Target, a type II toxin-antitoxin system mRNA interferase toxin of the bacterial RelE/StbE family: MLRIIFKTAMGSWQLKMAKTFKEILEDLKKADKKRYKKLVEKLELFTKELLEALEKGKPVSKKYRLHQLQNFRYKGILYPDAYDAHLGGDTLLIFLIDKSSKTVIYLFLGSHSELFK

Starting antibody Fv, numbered sequentially along each chain: VH: DVQLQESGPSLVKPSQTLSLTCSVTGDSITDGFWSWIRKFPGNRLEYMGYVDFSGDTDYNPSLKSRISITRDTSKNQYYLDLNSVTTEDTATYYCANLSLGYWGQGTLVTVSA VL: DIVLTQSPATLSVTPGNSVSLSCRASQSVDEELHWYQQKSHESPRLLIKYAEFLESGIPSRFSGSGSGTDFTLSINSVETEDFGMYFCQQSDSNIPTFGGGTKLEIK

Co-folded model of the target and the binder:
């Protein structure tokens, strides 16, 4: 489990980040430090809300438009139980929730057009 | 619960270096952005700069020749050094993580002969 | 630098009445505008993030609106604990800036 830029555990729930997700963040930091900082701050806030919501059995804010995707595919790989959250602007976060291990796994970050071809 | 606590001198002489410590508990400074902010008499707030999770920094251009923010991750502390102070640097100094809404209690530093 | 201009500088109100505080940015900050309350001898307290989203634990009488350059903090039915300073802060630039503040005081 690679540590990133903000808190990755709350209560019994934890966050992991896929290699693809880390690569997206690293690329953004190199290309646009301003946009990177704004996005990381939004991720930090969402992560805090999501982990708290999962721990306490509460919904996250409706502003994130959190919903489960049906048969999401990305570069030929099927993610049948992936979730989608809107972080603001045209930025989407794709992630998994594994209830058995109480682990959230961040997979992809990008625009709708980048993620849903 | 996350707690930030400033420590350091309350009085500094002109031309000296102002050095402050922020001690953080309940969260790791290897996560997010960790800042110094000051409030002048008259209620004006100024963002001074930050150190991020990887140790990179950025500073307010008005302070860039005089400011240094460093950290010690083993102590979960980060630090402010402000060189060549004048009476105009008299302010209440806060450590903060703005994105999460965490602020220290603030420490008044007076610059006087 | 992005300058945030808050108005009025002082706002006198009788408890129970509603007020609106203004923050104007010198250039668009999109939704990257946040509101803080600071009472005497206390640290700033985050009220509203990203123009309109109420921070956990903040009473629902507080609300925010706006985008771009014009932002408003509204307090419906002001209570005695609401008196103090209010600051806006933008996070669109890498080095954030704060407004000059509005003092909310009892009429």
């Amino acid at each position: 489990m690679l540590r990133i830029i903000f808190k990755t555990a709350m209560g019994s729930w934890q966050l992991k980040m896929a290699k693809t997700f880390k690569e997206i963040l690293e690329d953004l930091k190199k290309a646009d430090k301003k946009r990177y900082k704004k996005l990381v701050e939004k991720l930090e806030l969402f992560t805090k809300e999501l982990l708290e919501a999962l721990e306490k059995g509460k919904p996250v804010s409706k502003k994130y438009r959190l919903h489960q995707l049906q048969n999401f595919r990305y570069k030929g790989i099927l993610y049948p139980d992936a979730y989608d959250a809107h972080l603001g602007g045209d930025t989407l976060l794709i992630f998994l929730i594994d209830k058995s291990s109480k682990t959230v796994i961040y997979l992809f970050l990008g625009s709708h057009s980048e993620l849903f071809k | 619960d996350v707690q930030l606590q400033e420590s350091g001198p309350s009085l500094v002489k002109p031309s000296q270096t102002l050095s402050l410590t922020c001690s953080v508990t309940g969260d790791s400074i290897t996560d997010g952005f960790w800042s110094w902010i000051r409030k002048f008499p008259g209620n004006r707030l100024e963002y001074m700069g930050y150190v991020d999770f990887s140790g990179d920094t950025d500073y307010n251009p008005s302070l860039k020749s005089r400011i240094s923010i460093t950290r010690d991750t083993s102590k979960n502390q980060y630090y402010l050094d402000l060189n060549s102070v004048t009476t105009e640097d008299t302010a209440t100094y806060y450590c903060a993580n703005l994105s999460l809404g965490y602020w220290g209690q603030g420490t008044l530093v007076t610059v006087s002969a | 630098d992005i300058v945030l201009t808050q108005s009025p500088a002082t706002l006198s109100v009788t408890p129970g009445n509603s007020v609106s505080l203004s923050c104007r940015a010198s250039q668009s900050v999109d939704e990257e505008l946040h509101w803080y309350q600071q009472k005497s001898h206390e640290s700033p307290r985050l009220l509203i993030k990203y123009a309109e989203f109420l921070e956990s634990g903040i009473p629902s009488r507080f609300s925010g609106s706006g985008s771009g350059t014009d932002f408003t903090l509204s307090i419906n039915s002001v209570e005695t604990e609401d008196f103090g300073m209010y600051f806006c802060q933008q996070s669109d630039s890498n080095i954030p800036t704060f407004g000059g503040g509005t003092k909310l005081e009892i009429k």

All structures and outcomes here are computed predictions, and none comes from an experiment.

## Round 1

Light-chain Tyr50His, in CDR-L2, makes the modelled interaction weaker. The tyrosine rests against target Lys42 and Leu45. Histidine offers a smaller, more polar ring, but the variant cannot be placed reliably on the target, so the cause stays open. The starting design remains the incumbent.

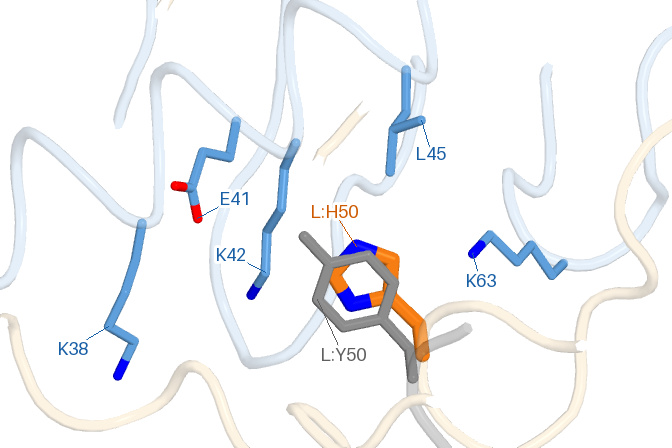
Light-chain Tyr50His near target Lys42 and Leu45, with the old side chain in gray, the new one in orange and target residues in blue. These views use one predicted model apiece and draw its polar contacts as dashes; only those that persist from model to model count as bonds in the text.

## Round 2

Heavy-chain Ser99Gln is predicted to destabilize the complex. This CDR-H3 serine lies against target Glu41 and hydrogen-bonds to Glu44. Glutamine can also donate hydrogen bonds, but may be too long for the space. The variant's placement is too uncertain to check this, and the edit is dropped.

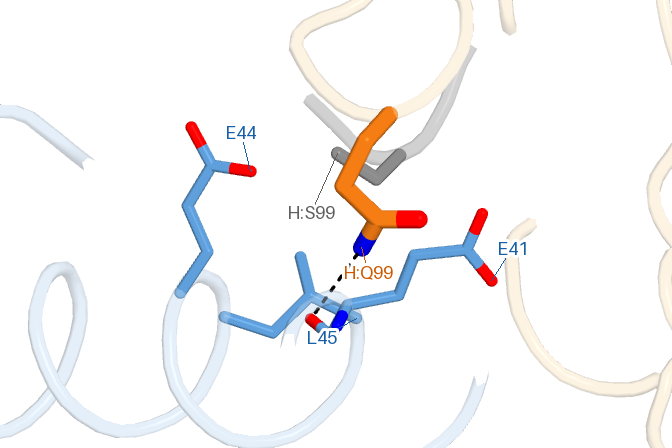
Heavy-chain Ser99Gln with target Glu41, Glu44 and Leu45.

## Round 3

With heavy-chain Thr30Phe in CDR-H1, the modelled interaction weakens. Threonine only grazes target Ile4 and Ile5. An aromatic ring might seem suited to such nonpolar neighbours, yet no dependable binding geometry emerges, and the contacts do not explain why. Thr30 stays.

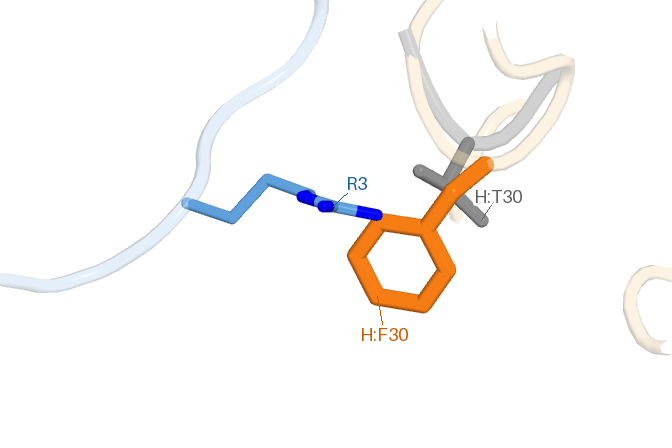
Heavy-chain Thr30Phe laid onto the earlier design's pose, with target Arg3.

## Round 4

Light-chain Asn94Val, in CDR-L3, makes the modelled interaction much stronger. Asparagine only brushes target Lys33 and Lys37, whereas valine nestles against Lys33 and Lys34 and makes a backbone hydrogen bond to Lys37.

Lysine carries its charge at the end of a hydrocarbon stem, so a lysine cluster also offers nonpolar surface. Valine probably exploits those stems and may help position the backbone for the new bond. This variant becomes the incumbent.

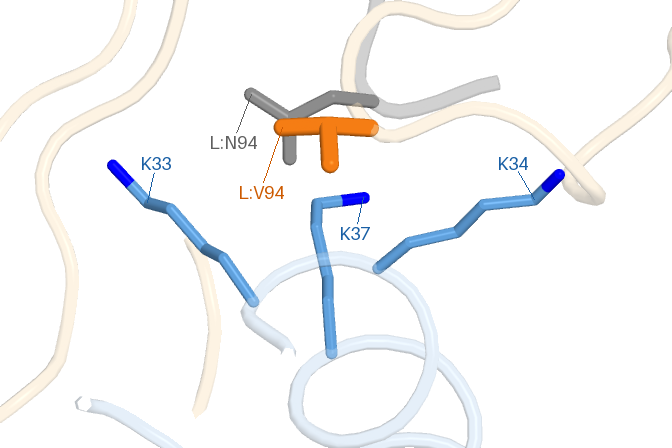
Light-chain Asn94Val with target Lys33, Lys34 and Lys37.

## Round 5

Light-chain Glu32Asp leaves the modelled interaction essentially unchanged. The CDR-L1 glutamate leans on target Lys38 and forms a salt bridge with Lys42. The shorter aspartate bridges to both, and light-chain Asp30 also pairs with target Lys38. The extra ion pairs bring no net benefit, perhaps because exposed charges are already well solvated. The incumbent keeps Glu32.

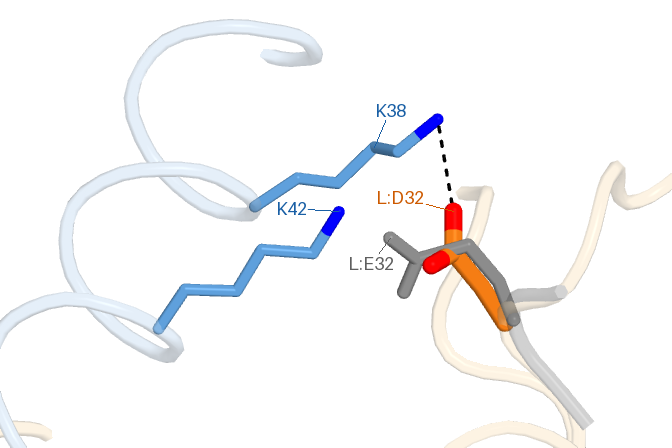
Light-chain Glu32Asp with target Lys38 and Lys42.

## Round 6

Heavy-chain Asp58Trp is predicted to destabilize the complex severely. In CDR-H2, the aspartate lies alongside target Lys33 and forms a salt bridge with it. Tryptophan removes the charge and adds bulk, and either could matter, since the variant has no trustworthy placement to inspect. The edit is discarded.

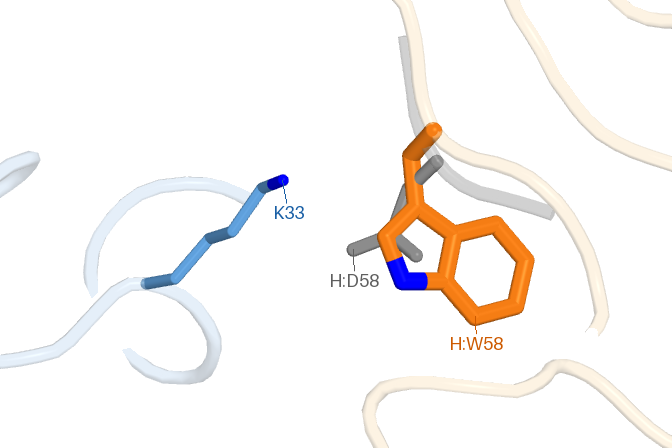
Heavy-chain Asp58Trp laid onto the earlier design's pose, with target Lys33.

## Round 7

Heavy-chain Leu100Ile and light-chain Tyr50Pro together make the modelled interaction much weaker. The CDR-H3 leucine covers target Glu44 and Leu45, while isoleucine reaches only Glu44. Proline gives up the tyrosine's contacts with target Lys42 and Leu45 and just skims Lys63.

New hydrogen bonds, from heavy-chain Asn97 to target Glu44 and a backbone one between light-chain Lys49 and target Lys63, do not compensate. Both edited positions lose touch with target Leu45, a plausible cost, though their effects cannot be separated. Neither edit is kept.

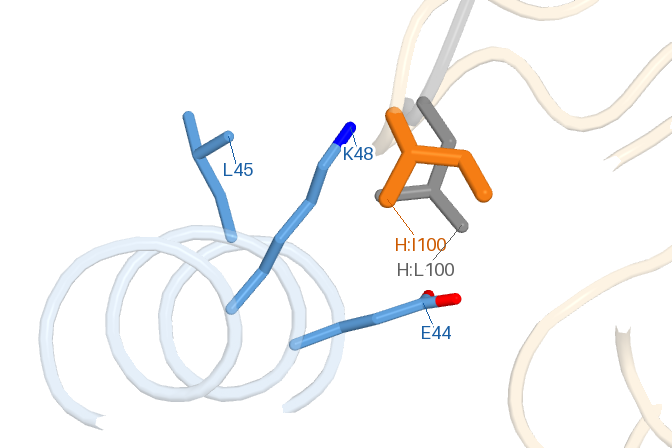
Heavy-chain Leu100Ile with target Glu44, Leu45 and Lys48.

## Round 8

Heavy-chain Phe33Leu, in CDR-H1, is predicted to stabilize the complex. Leucine preserves the ring's contacts with target Lys37, Val40 and Glu41 and adds a backbone hydrogen bond to Glu44.

The pose also shifts. Heavy-chain Asp52 gains a hydrogen bond to target Tyr36, and heavy-chain Phe53 meets target Leu25. Against that, heavy-chain Asp56 moves near the like-charged target Glu26, and light-chain Phe53 leaves target Lys63. A smaller side chain that is still hydrophobic seems to let the heavy chain seat better. This is the new incumbent.

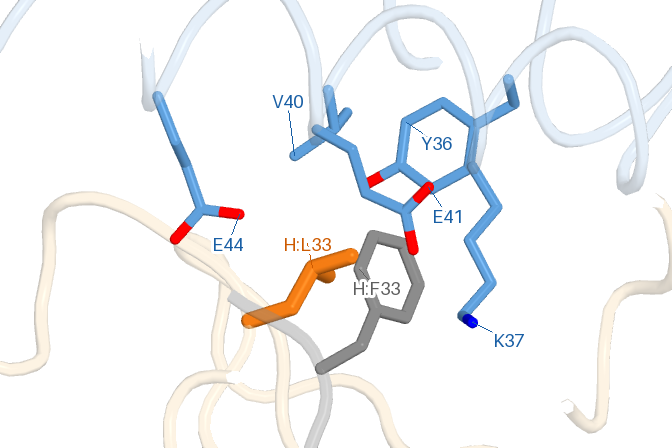
Heavy-chain Phe33Leu with target Tyr36, Lys37, Val40, Glu41 and Glu44.

## Round 9

The modelled interaction gets far weaker with heavy-chain Asp56Thr in CDR-H2. Threonine removes the repulsion from target Glu26, but also the salt bridge to Lys29, and makes no lasting contact of its own. The pose moves, and all three favorable contacts gained in round 8 disappear. The salt bridge apparently outweighs the repulsion and may hold the loop in place, so Asp56 stays.

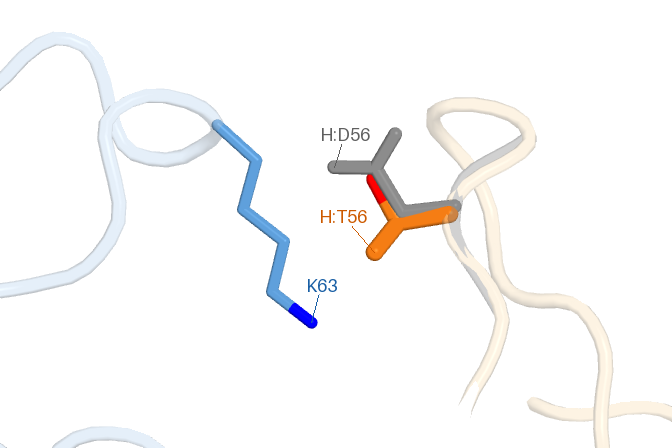
Heavy-chain Asp56Thr, with the old binder laid onto the new pose and target Lys63 drawn.

## Round 10

Heavy-chain Asp56Gly is predicted to destabilize the complex greatly. Glycine offers no charge to either target Glu26 or Lys29 and may loosen the loop; no reliable arrangement of the complex results. Two different neutral replacements now point to the value of the carboxylate. The incumbent stands.

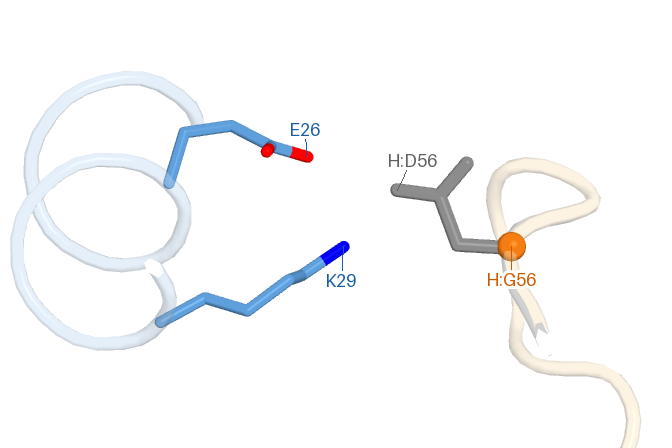
Heavy-chain Asp56Gly laid onto the earlier design's pose, with target Glu26 and Lys29.

## Round 11

Combining heavy-chain Asp58Pro with light-chain Asp92Gly weakens the modelled interaction. Heavy-chain Asp58 pairs with target Lys33, and light-chain Asp92, in CDR-L3, pairs with target Lys34 and Lys38. Neither replacement keeps a consistent contact. The pose shifts, and light-chain Val94 loses its backbone bond to target Lys37.

Removing two acids from a lysine-rich surface is a likely cause, although each edit's share is unknown and both could alter backbone shape. The pair is dropped.

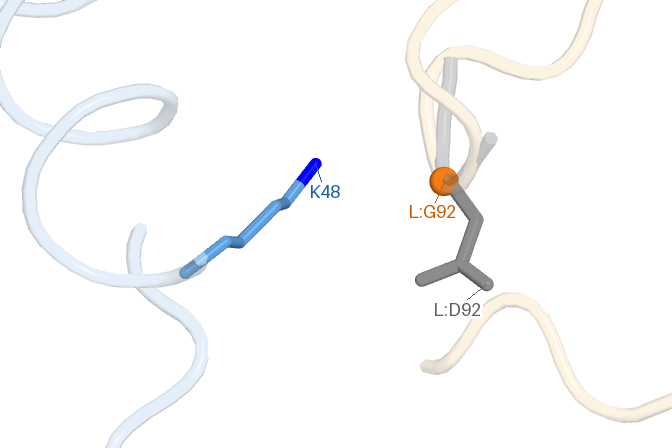
Light-chain Asp92Gly, with the old binder laid onto the new pose and target Lys48 drawn.

## Round 12

Heavy-chain Leu100Phe is predicted to destabilize the complex. Phenylalanine touches the same target residues as leucine, Glu44, Leu45 and Lys48, but neighbouring heavy-chain Ser99 no longer rests on target Glu41. The larger ring may nudge CDR-H3 out of place without reaching any new partner. Leu100 is retained.

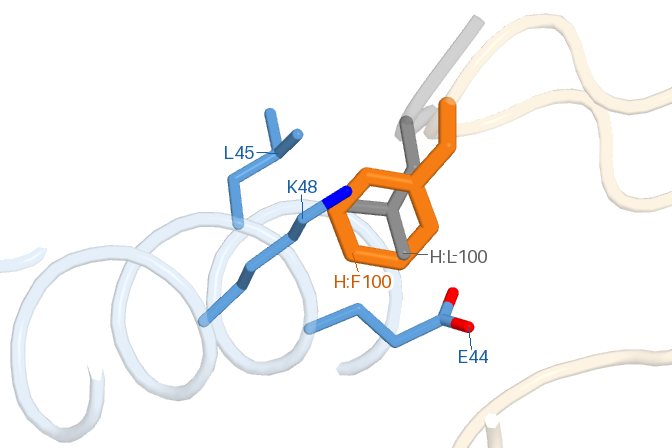
Heavy-chain Leu100Phe with target Glu44, Leu45 and Lys48.

## Round 13

Under heavy-chain Gly32Tyr and Leu100Ala, the modelled interaction weakens sharply. In CDR-H1, glycine hardly reaches target Glu44, while tyrosine spreads over Val40, Leu43 and Glu44. Alanine, however, loses target Leu45 and only brushes Glu44 and Lys48.

Heavy-chain Leu33 also loses its backbone bond to target Glu44, and heavy-chain Asp27 comes unfavorably close to that same acid. The tyrosine's added surface does not offset these changes, and either edit could be responsible. Both are discarded.

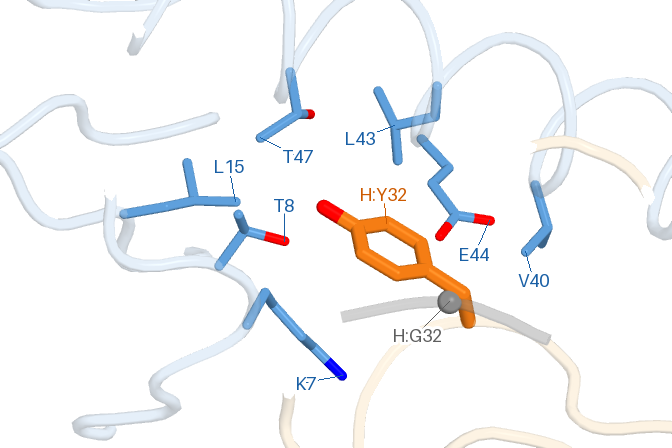
Heavy-chain Gly32Tyr with nearby target residues, including Val40, Leu43 and Glu44.

## Round 14

Heavy-chain Gly32Tyr paired with heavy-chain Leu33Lys is predicted to destabilize the complex strongly. Tyrosine adds bulk where glycine has only a glancing contact with target Glu44. Lysine puts a charge where leucine meets target Lys37, Val40 and Glu41. Crowding or an ill-placed charge could explain the result, but the variant's geometry is too uncertain to tell. The incumbent is unchanged.

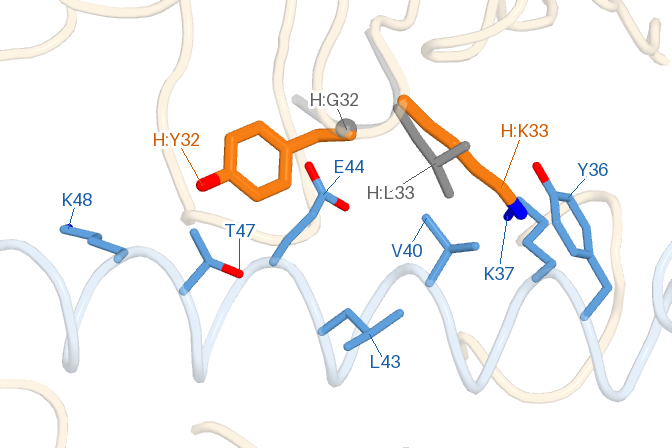
Heavy-chain Leu33Lys and Gly32Tyr laid onto the earlier design's pose, with target residues including Lys37, Val40 and Glu44.

## Round 15

With heavy-chain Ser99Ala and light-chain Tyr50Asn, the modelled interaction gets stronger. Alanine stays against target Glu41 but cannot make serine's hydrogen bond to Glu44. Asparagine abandons the tyrosine's contacts with target Lys42 and Leu45 and finds no regular partner. Light-chain Asp92 also stops resting against target Lys38, though its salt bridges survive.

These losses do not explain the gain. One possible contribution is that light-chain Glu32 no longer sits close to the like-charged target Glu41. Neither edit can be credited alone, and both enter the incumbent.

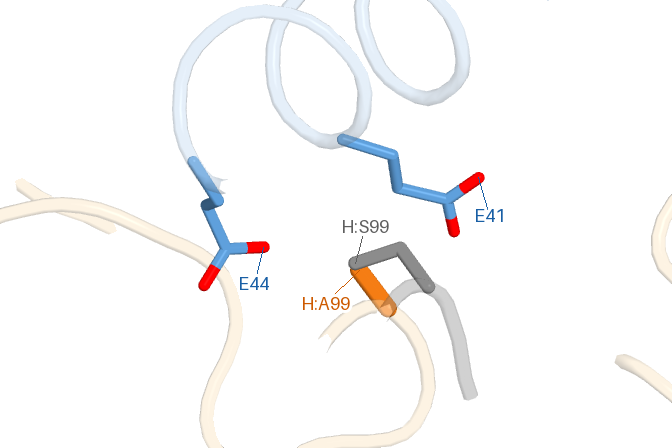
Heavy-chain Ser99Ala with target Glu41 and Glu44.

## Round 16

Heavy-chain Ala99Ser with light-chain Val94Asp makes the modelled interaction far weaker. Serine restores the hydrogen bond to target Glu44 and still touches Glu41. Aspartate keeps the backbone bond to target Lys37 but loses valine's contacts with Lys33 and Lys34, forming no salt bridge in return.

This fits round 4, suggesting that light-chain position 94 benefits from nonpolar contact even among lysines, although the serine may contribute to the decline. Neither edit is carried forward.

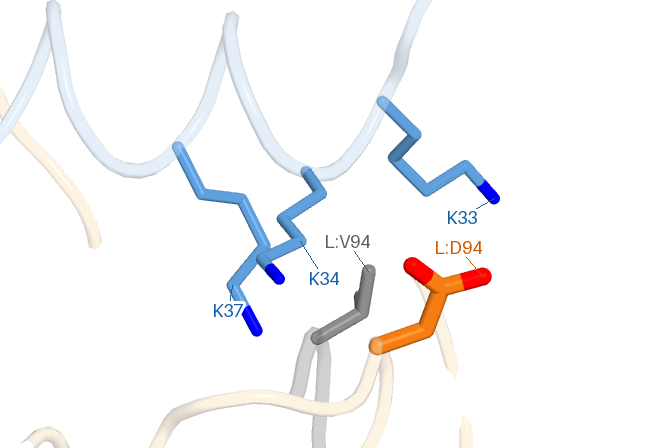
Light-chain Val94Asp with target Lys33, Lys34 and Lys37.

## Round 17

Heavy-chain Asp31Asn and Leu33Ser, both in CDR-H1, are predicted to destabilize the complex substantially. Aspartate rests on target Leu15, whereas asparagine only skims Phe6 and Glu44. Serine loses leucine's contacts with target Lys37 and Val40 and its backbone bond to Glu44.

Heavy-chain Phe53 gains target Val40 but leaves Lys22, and heavy-chain Asp52 loses its bonds to target Lys29 and Tyr36. Losing the hydrophobic side chain at heavy-chain position 33 may unseat CDR-H2, but the two edits are not separable. Both are dropped.

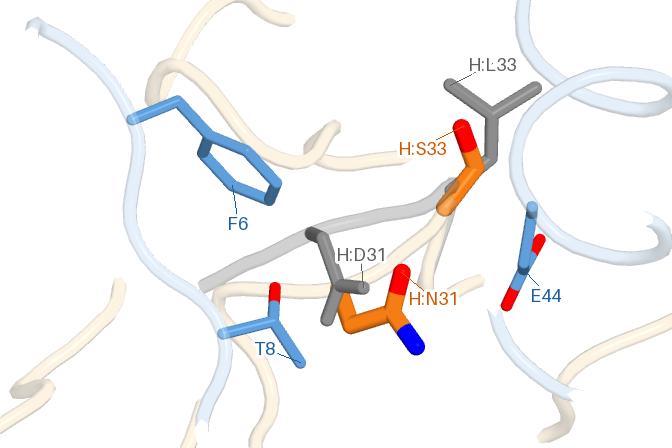
Heavy-chain Asp31Asn and Leu33Ser, with the old binder laid onto the new pose and target Phe6, Thr8 and Glu44 drawn.

## Final design

The best design is the incumbent from round 15, carrying heavy-chain Phe33Leu and Ser99Ala and light-chain Tyr50Asn and Asn94Val. Its modelled interaction is much stronger than that of the starting design, and its interface is predicted with confidence.

Final sequence: VH: DVQLQESGPSLVKPSQTLSLTCSVTGDSITDGLWSWIRKFPGNRLEYMGYVDFSGDTDYNPSLKSRISITRDTSKNQYYLDLNSVTTEDTATYYCANLALGYWGQGTLVTVSA VL: DIVLTQSPATLSVTPGNSVSLSCRASQSVDEELHWYQQKSHESPRLLIKNAEFLESGIPSRFSGSGSGTDFTLSINSVETEDFGMYFCQQSDSVIPTFGGGTKLEIK

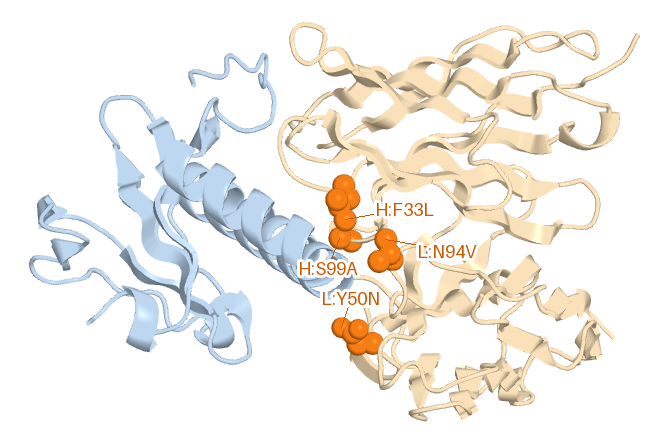
The whole final complex, with the target in pale blue, the binder in pale orange and side chains that differ from the start as orange spheres.

## What this target wants

The predictions favor acids facing the target's helical lysines: heavy-chain Asp52 and Asp56 at Lys29, heavy-chain Asp58 at Lys33, and light-chain Asp92 at Lys34 and Lys38. The evidence is clearest for Asp56, which is worth keeping despite nearby target Glu26.

Among these charges, they favor modest aliphatic side chains: light-chain Val94 against target Lys33 and Lys34, heavy-chain Leu33 against target Lys37 and Val40, and heavy-chain Leu100 across target Glu44, Leu45 and Lys48. Heavy-chain Phe53 adds an aromatic contact around target Leu25 and Tyr36, and heavy-chain Asn97 and Tyr102 hydrogen-bond to target Glu44 and Lys48 respectively, though none of these three is varied. A small residue suits heavy-chain position 99, where alanine is favored in combination with light-chain Asn50.

The predictions disfavor removing the CDR-H2 acids at positions 56 and 58, or enlarging heavy-chain positions 30, 99 and 100. Designs with heavy-chain Tyr32, a polar residue at heavy-chain 33 or aspartate at light-chain 94 also fare poorly, though each comes with a second edit. Extra contacts alone are no guarantee: what the predictions reward appears to be a close fit that preserves the surrounding salt bridges and backbone hydrogen bonds.